Designing a nanobody against a Bacillota nucleotidyltransferase domain protein

The target, a nucleotidyltransferase domain-containing protein from Bacillota: MEIINSYFYTLKKRAVPIEKVILFGSQARGTAEKDSDIDVLVVVKKLDKKIRTIIIDEAFNLSLQHNVEIIAVPCDIEEFNSPLFQADSFFRNVFDDGVIIS

The starting nanobody: QVQLQESGGGSVQAGGSLTLSCAASGYDFDVYPFGWFRQAPGKENEGVAAINYDGRYTTYADSVKGRFTISRDNAKDTVYLRMNSLKPEDTAIYYCASGIVGLLRKRGYAYWGQGTQVTVSS

In silico complex, binder last:
Amino acid sequence: MEIINSYFYTLKKRAVPIEKVILFGSQARGTAEKDSDIDVLVVVKKLDKKIRTIIIDEAFNLSLQHNVEIIAVPCDIEEFNSPLFQADSFFRNVFDDGVIIS
Amino acid sequence: QVQLQESGGGSVQAGGSLTLSCAASGYDFDVYPFGWFRQAPGKENEGVAAINYDGRYTTYADSVKGRFTISRDNAKDTVYLRMNSLKPEDTAIYYCASGIVGLLRKRGYAYWGQGTQVTVSS
Repeated sequence: MEIINSYFYTLKKRAVPIEKVILFGSQARGTAEKDSDIDVLVVVKKLDKKIRTIIIDEAFNLSLQHNVEIIAVPCDIEEFNSPLFQADSFFRNVFDDGVIIS
Repeated sequence: QVQLQESGGGSVQAGGSLTLSCAASGYDFDVYPFGWFRQAPGKENEGVAAINYDGRYTTYADSVKGRFTISRDNAKDTVYLRMNSLKPEDTAIYYCASGIVGLLRKRGYAYWGQGTQVTVSS
């Protein structure tokens, strides 16, 4: 049972319009040490202030519960599919190393 | 432009109290968690306290539990750290931080203030 699956379930329960969740960073590369951060990109159909707040707050709440930091990055699906996203060095690392969870 | 500005630092005797403030501007303050961090001379930056977006949940480093209280006032875009029963070991530069979670991985915080010095003498 992964903390990431619990996070995904919680976001779905709160009606976050998830298109995909992508694990990246050390967890995705298989280089994570004990207590390493969990880095996730949360791609949604529509990203507004309310949805952004839910994504960030539920990551905070689960991080408290499990004593592991969940670093959640909200992203709009149109932005995710855009050439600008693919050109950004941060998001290129997500493409290179990322593991799609959903 | 996102700006975080700490204030309220200074010198105090052991056993005393100080309250730090962090004023935020340039972003949606009430969306994000906030954290206080500190760095003593020759030591690593360490997390002290964190608070969620509406203030309902807090967490503290073991070394400050029971002595420090984090709070926030979203109407004033300000976060506070009330520090009681101060010890010489609490001497450090204190930083507030807030996150756009994404581009800064390890700490979950994208924005950092410039710091305020707290000095506790015995």

Residues are numbered sequentially along each chain, without antibody conventions. Every structure and binding effect here is predicted by computation, not measured.

The site centers on a target helix bearing Lys49, Thr53, Ile56, Asp57, Phe60, Asn61 and Leu64, near a strand containing Glu69 to Ala72. The binder's CDR1 and CDR2 loops lie against the helix, and the starting design is the first lead.

Does V101I, in CDR3, make the binder hold the target more or less tightly? About equally, in the prediction, so the lead stays. Val101 only grazes the target's Ile71 and Ala72, while isoleucine rests against its Ala59 and Phe60. The added nonpolar contact brings no evident benefit.

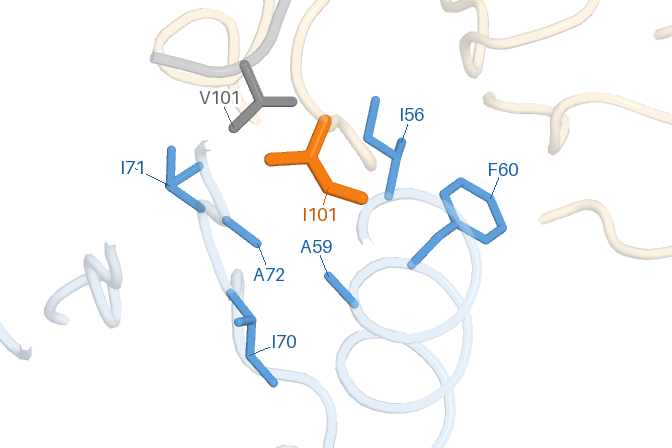
V101I near target Ala59, Phe60, Ile71 and Ala72, with the old binder laid onto the new pose, the old side chain gray, the new orange and target residues blue. These views use one predicted model apiece and draw its polar contacts as dashes; the description keeps to bonds found in a majority of the models.

Does V101S sacrifice binding strength? No, predicted strength improves, and this design becomes the current lead. Serine replaces valine's marginal contacts with a hydrogen bond to the target's Glu69, and the binder's Ile100 and Arg107 now meet target Ile71. A small polar group seems to suit this spot better than either branched hydrocarbon.

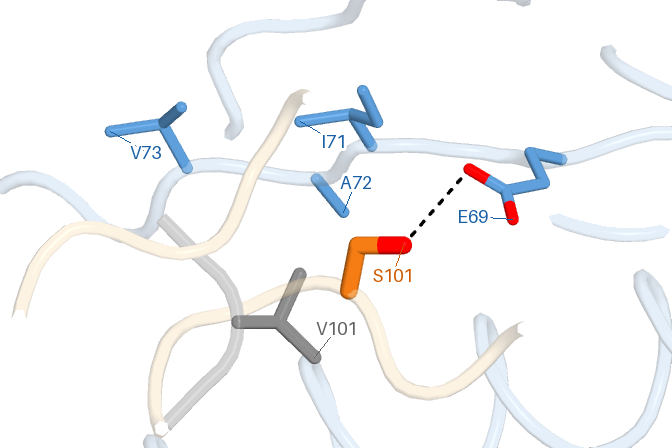
V101S with target Glu69, Ile71, Ala72 and Val73.

Is D30S with G102D positive, negative or null for affinity? Strongly negative, by prediction. The binder's Asp30 forms a salt bridge with target Lys49, and its Gly102 brushes target Phe60, but the variant cannot be placed reliably. Either losing the charge pair or putting a carboxylate beside an aromatic ring could be responsible.

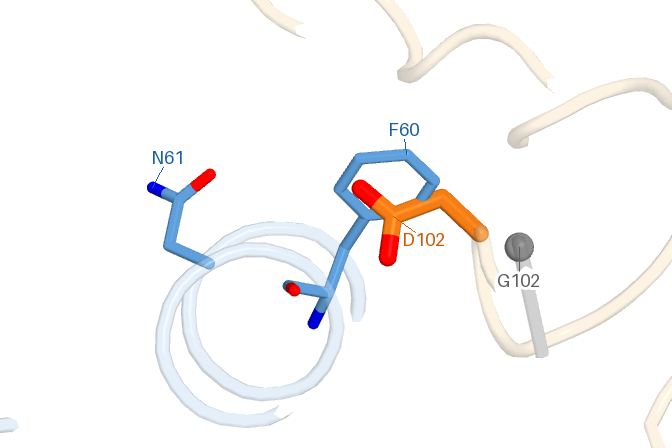
G102D near target Phe60 and Asn61, with the variant laid onto the earlier design's pose.

Would the I100Y variant bind more or less avidly than the current lead? About as avidly, by computation, and it is not kept. Ile100 in CDR3 touches the target's Ile56, Ile71 and Val73, whereas tyrosine reaches its Val73, Pro74 and Phe90. Binder Ser101 gains contact with target Ala59 and a hydrogen bond to the Ala72 backbone. One hydrophobic patch appears to be traded for another.

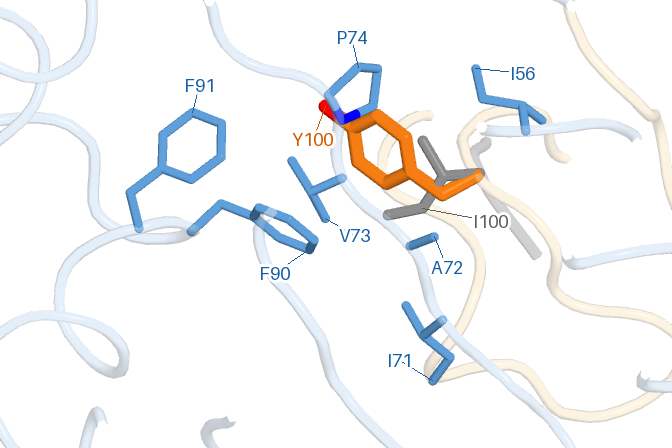
I100Y with target Ile56, Ile71, Val73, Pro74 and Phe90.

Do N52D and Y53F together cost binding strength? Yes, the predicted loss is large. In CDR2, Asn52 hydrogen-bonds to target Asp57 and lies against Phe60, while the binder's Tyr53 covers target Thr53 and Asp57. The variant has no dependable binding position. Repulsion between two aspartates is plausible, though the missing tyrosine hydroxyl may also matter.

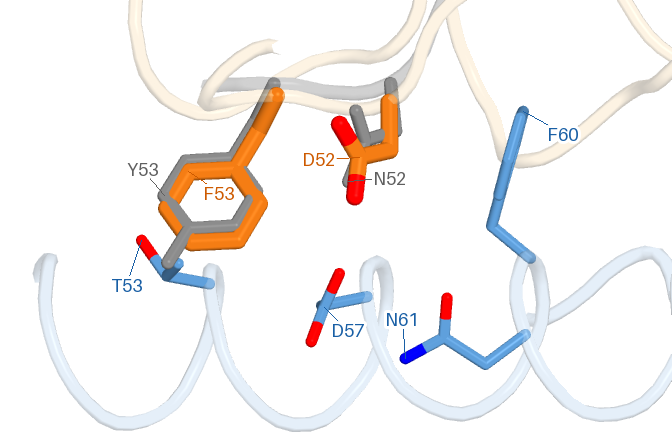
N52D and Y53F with target Thr53, Asp57, Phe60 and Asn61.

How does I51F with L103V rate for affinity? Negative, the prediction says. CDR2 position 51 hardly reaches target Phe60 with either side chain. In CDR3, Leu103 contacts the target's Ser63, Leu64 and Glu69, while valine contacts Phe60 and Glu69, with a backbone hydrogen bond to the latter. Other contacts shift both ways, and none clearly explains the decline.

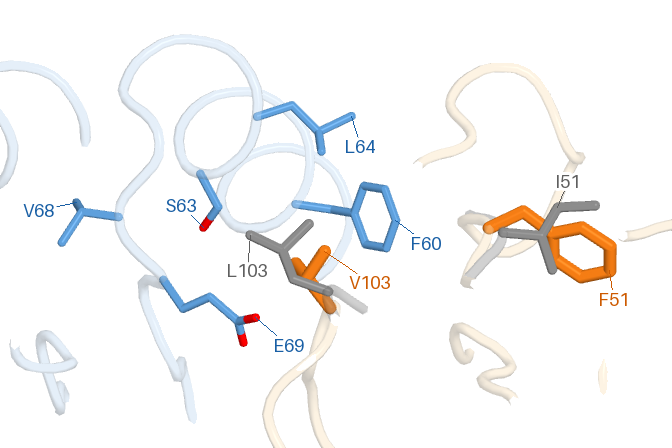
I51F and L103V with target Phe60, Ser63, Leu64 and Glu69.

Is binding tighter or looser with Y57W and L103G? Much looser, as modelled. Tryptophan keeps the contacts of binder Tyr57, in CDR2, with target Asn61 and Leu64, and adds Phe60. Glycine gives up leucine's hold on the target's Ser63 and Leu64, and binder Ile100 leaves target Ile71. The emptied space may be costly, but tryptophan could share the blame.

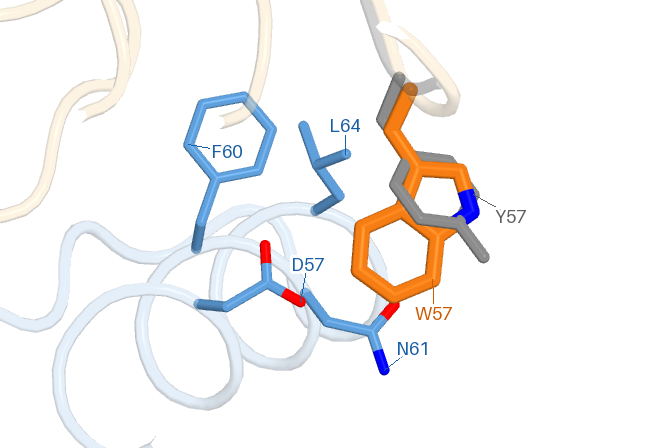
Y57W with target Asp57, Phe60, Asn61 and Leu64.

Is strength sacrificed by P33K with Y57W? Yes, heavily, in the prediction. Pro33 in CDR1 nestles against the target's Ile56 and Phe60, and binder Tyr57 against its Asn61 and Leu64; the variant yields no trustworthy complex. Lysine would suit that hydrophobic surface poorly, although tryptophan has now appeared in two sharp declines.

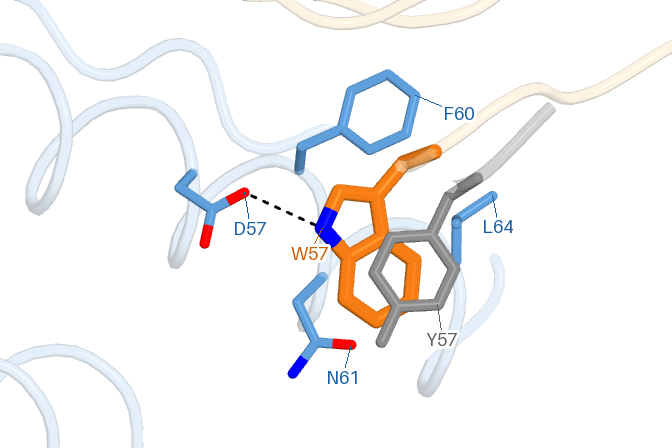
Y57W with target Asp57, Phe60, Asn61 and Leu64.

Rate Y53E with L104K as positive, negative or null. Strongly negative for predicted affinity. The binder's Tyr53 lies over target Thr53 and Asp57, and its Leu104 makes a backbone hydrogen bond to target Glu69. The variant's placement is too uncertain to read contacts from. Glutamate might repel the target's Asp57, or lysine might disturb CDR3.

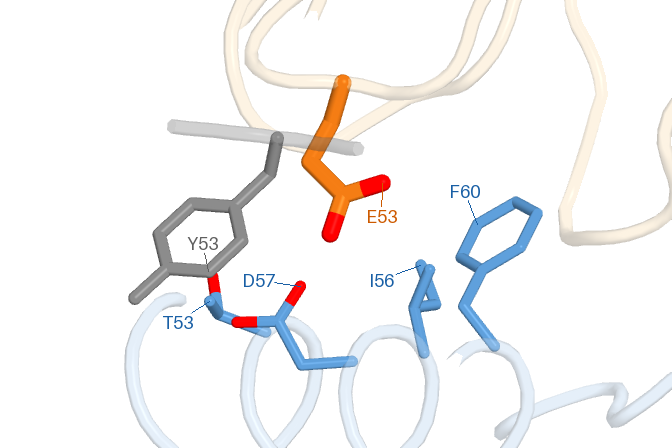
Y53E with target Thr53, Ile56, Asp57 and Phe60.

Does L104A alone bind more or less avidly? Far less avidly, by computation. The backbone bond to target Glu69 goes, alanine keeps no steady contact, and binder Leu103 loses target Leu64. Since alanine has the same backbone, the leucine side chain probably helps hold the loop in shape.

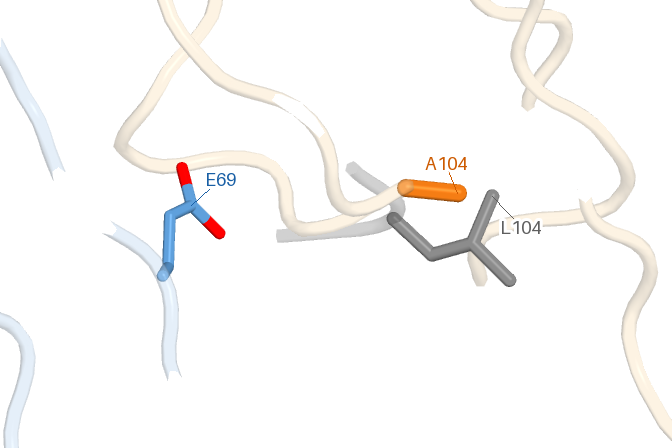
L104A with target Glu69.

Does N52I give up binding strength? Yes, a great deal is predicted to go. Asparagine bonds to target Asp57 while touching Phe60, and with isoleucine no convincing complex emerges. Neither isoleucine nor the earlier aspartate has a side chain that donates a hydrogen bond, which suggests that the target's Asp57 needs a donor here.

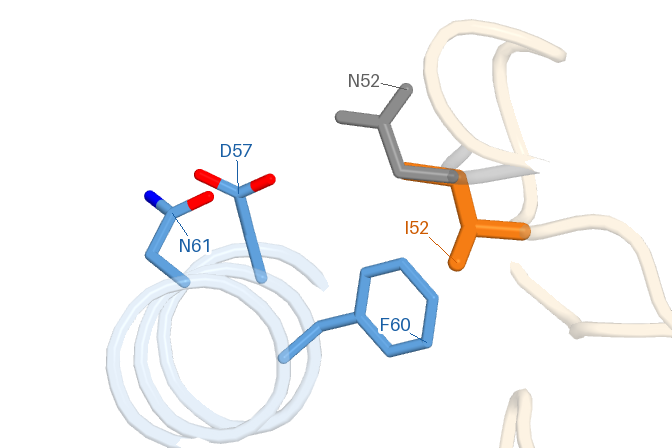
N52I with target Asp57, Phe60 and Asn61.

Is I100S positive, negative or null for affinity? Null, most likely, in the model, and the lead stands. Serine only skims the target's Ile56 and Ile71, where isoleucine lay firmly, and binder Tyr32 loses target Arg52. Binder Ser101, however, gains target Ile56 and a bond to the Ala72 backbone, which may compensate.

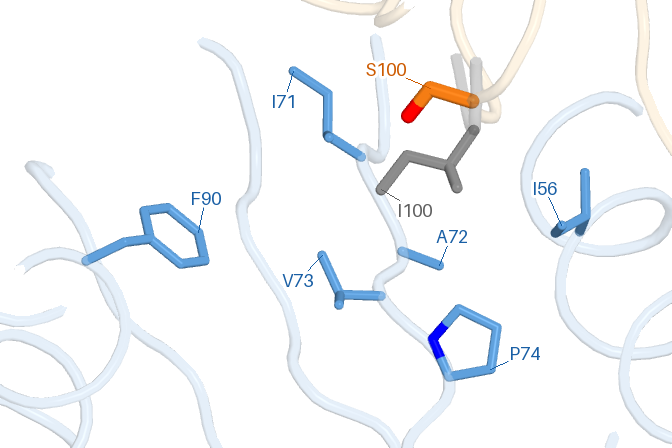
I100S with target Ile56, Ile71, Ala72 and Val73.

Would Y57R bind more or less avidly than the current lead? More avidly, by prediction, and it takes the lead. Arginine keeps tyrosine's contacts with the target's Asn61 and Leu64 and adds a hydrogen bond to Asn61. Its long stem and polar tip seem to serve both neighbors.

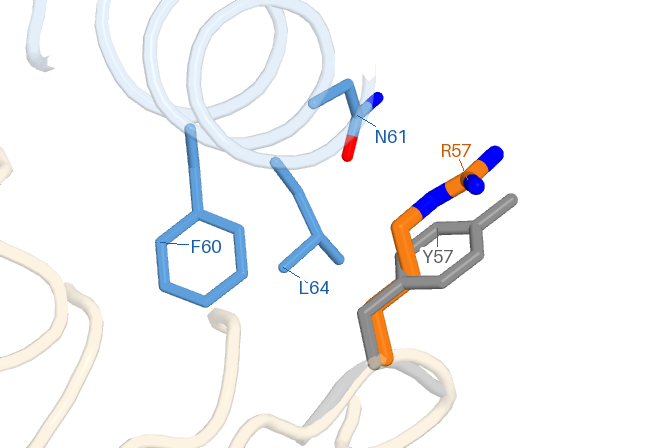
Y57R with target Phe60, Asn61 and Leu64.

Does L103I sacrifice strength? No, computed strength is preserved, and the lead is unchanged. Isoleucine retains leucine's contacts with target Phe60, Ser63 and Leu64 and adds Glu69, to which the backbones of binder residues 103 to 105 now bond. Binder Ile100 loses target Ile56, perhaps offsetting the gains.

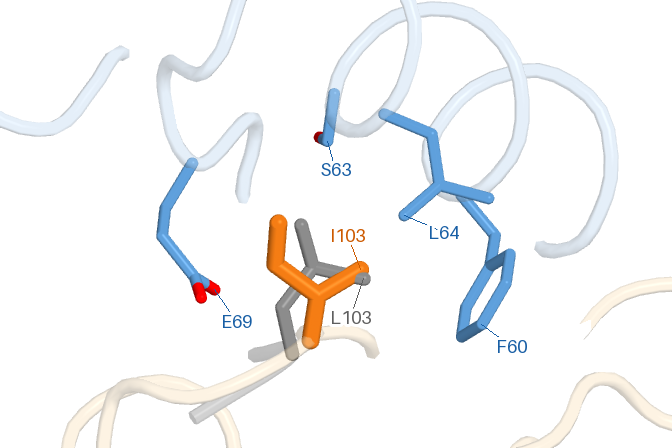
L103I with target Phe60, Ser63, Leu64 and Glu69.

How does I100G with L103V rate for affinity? Positive, as predicted, and both substitutions enter the current lead. Glycine all but abandons isoleucine's contacts with target Ile56 and Val73. Valine leaves the target's Ser63 and Leu64, keeps Phe60, and gains contact and a backbone bond with Glu69. Binder Ala50 meets target Phe60, and binder Ser101 bonds to the target's Ala72 backbone. A trimmer CDR3 may settle better along the strand, but neither substitution earns sole credit, and L103V accompanied a decline when paired with I51F.

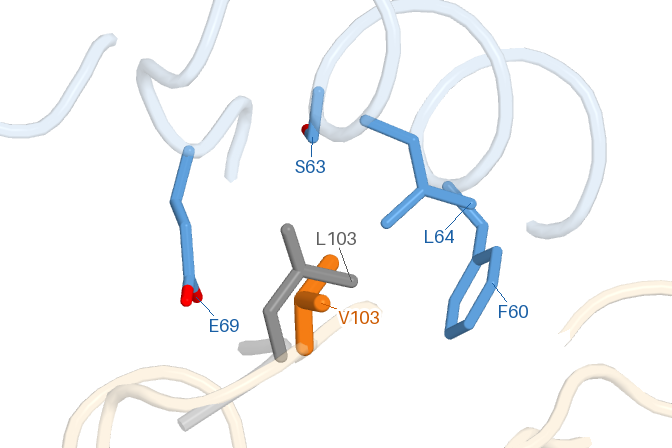
L103V with target Phe60, Ser63, Leu64 and Glu69.

Is binding tighter or looser with V103L and R105G? About the same, as modelled, so neither is kept. Leucine regains target Ser63 and Leu64. Glycine loses arginine's salt bridge to target Asp37 and its hydrogen bond to the Asp35 backbone, but keeps the backbone bond to Glu69. The changes may cancel, or both may matter little.

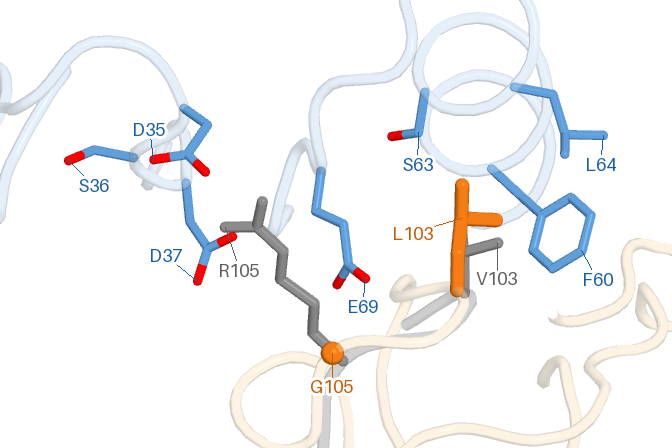
V103L and R105G with target Asp35, Asp37, Phe60, Ser63, Leu64 and Glu69.

Does R105Q cost binding strength? No, predicted strength holds, and the lead stays. Glutamine touches the target's Asp37 and Glu69 and keeps the backbone bond to Glu69, without arginine's salt bridge or its link to Asp35. With the glycine result, this suggests that the backbone matters more here than the charge.

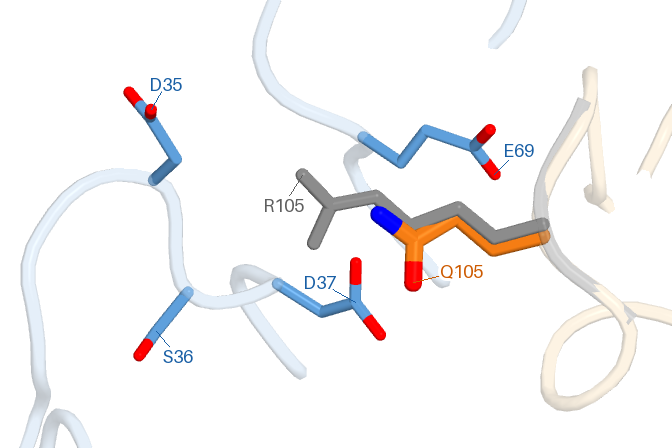
R105Q with target Asp35, Asp37 and Glu69.

Rate G108V for affinity. Negative, by computation. In CDR3, valine sits against target Ile71, which glycine scarcely reaches, but binder Arg107 loses Ile71 and gains contact with target Asp37. Valine may displace a useful neighbor or restrict a bend that glycine allows.

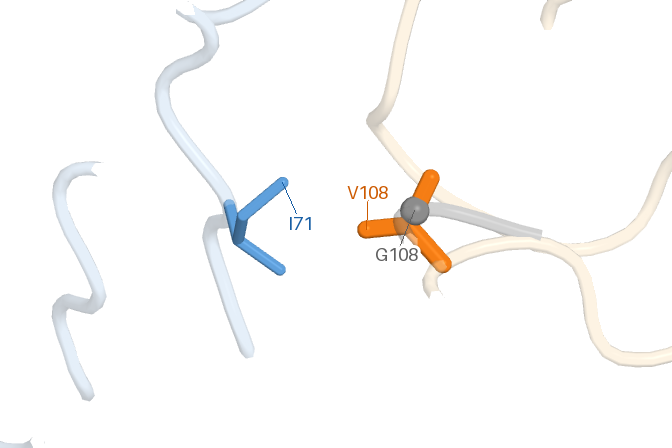
G108V with target Ile71.

Does Y53H bind more or less avidly than the current lead? About equally, in the prediction, and it is not adopted. Histidine covers the target's Thr53 and Asp57 as tyrosine does, so another polar ring appears sufficient.

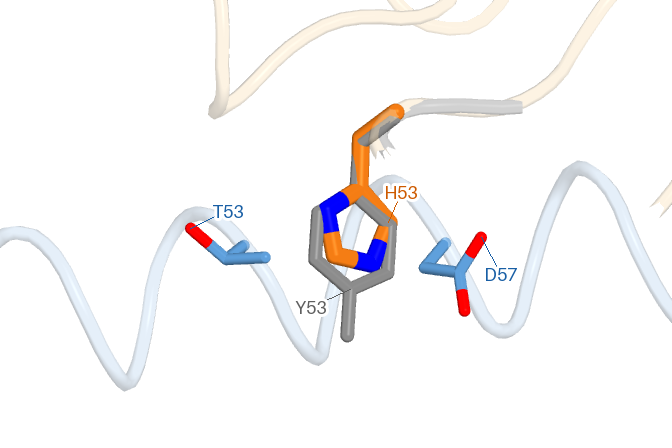
Y53H with target Thr53 and Asp57.

The best design carries Y57R, I100G, V101S and L103V. It is predicted to bind far better than the start, with a confidently modelled interface.

Its sequence: QVQLQESGGGSVQAGGSLTLSCAASGYDFDVYPFGWFRQAPGKENEGVAAINYDGRRTTYADSVKGRFTISRDNAKDTVYLRMNSLKPEDTAIYYCASGGSGVLRKRGYAYWGQGTQVTVSS

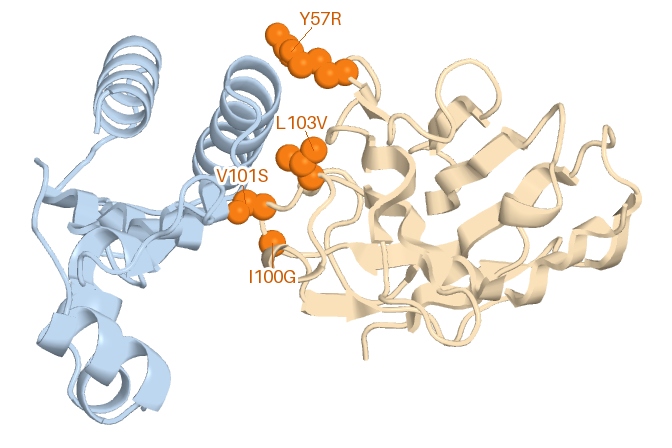
The final complex, with the target pale blue, the binder pale orange and side chains that differ from the start as orange spheres.

Along the target's helix, the predictions favor a hydrogen-bond donor at binder position 52 and a polar ring at 53, both facing target Asp57, and arginine at 57 for target Asn61 and Leu64. The binder's Asp30 pairs with target Lys49, and its Pro33 covers target Ile56 and Phe60, though neither is changed on its own.

Along the strand, they favor serine at binder position 101, a medium aliphatic residue at 103 (best as valine alongside Gly100), leucine at 104 and glycine at 108. The backbone of 103 to 105 bonds to target Glu69, and binder Arg107 pairs with target Asp37 and Asp39. Positions 100 and 105 tolerate varied side chains.

The predictions argue against isoleucine at binder position 52, alanine at 104 and valine at 108. On evidence only from paired substitutions, they also discourage acidic residues near the target's Asp57, charges against its Phe60, tryptophan at binder position 57 and glycine at 103.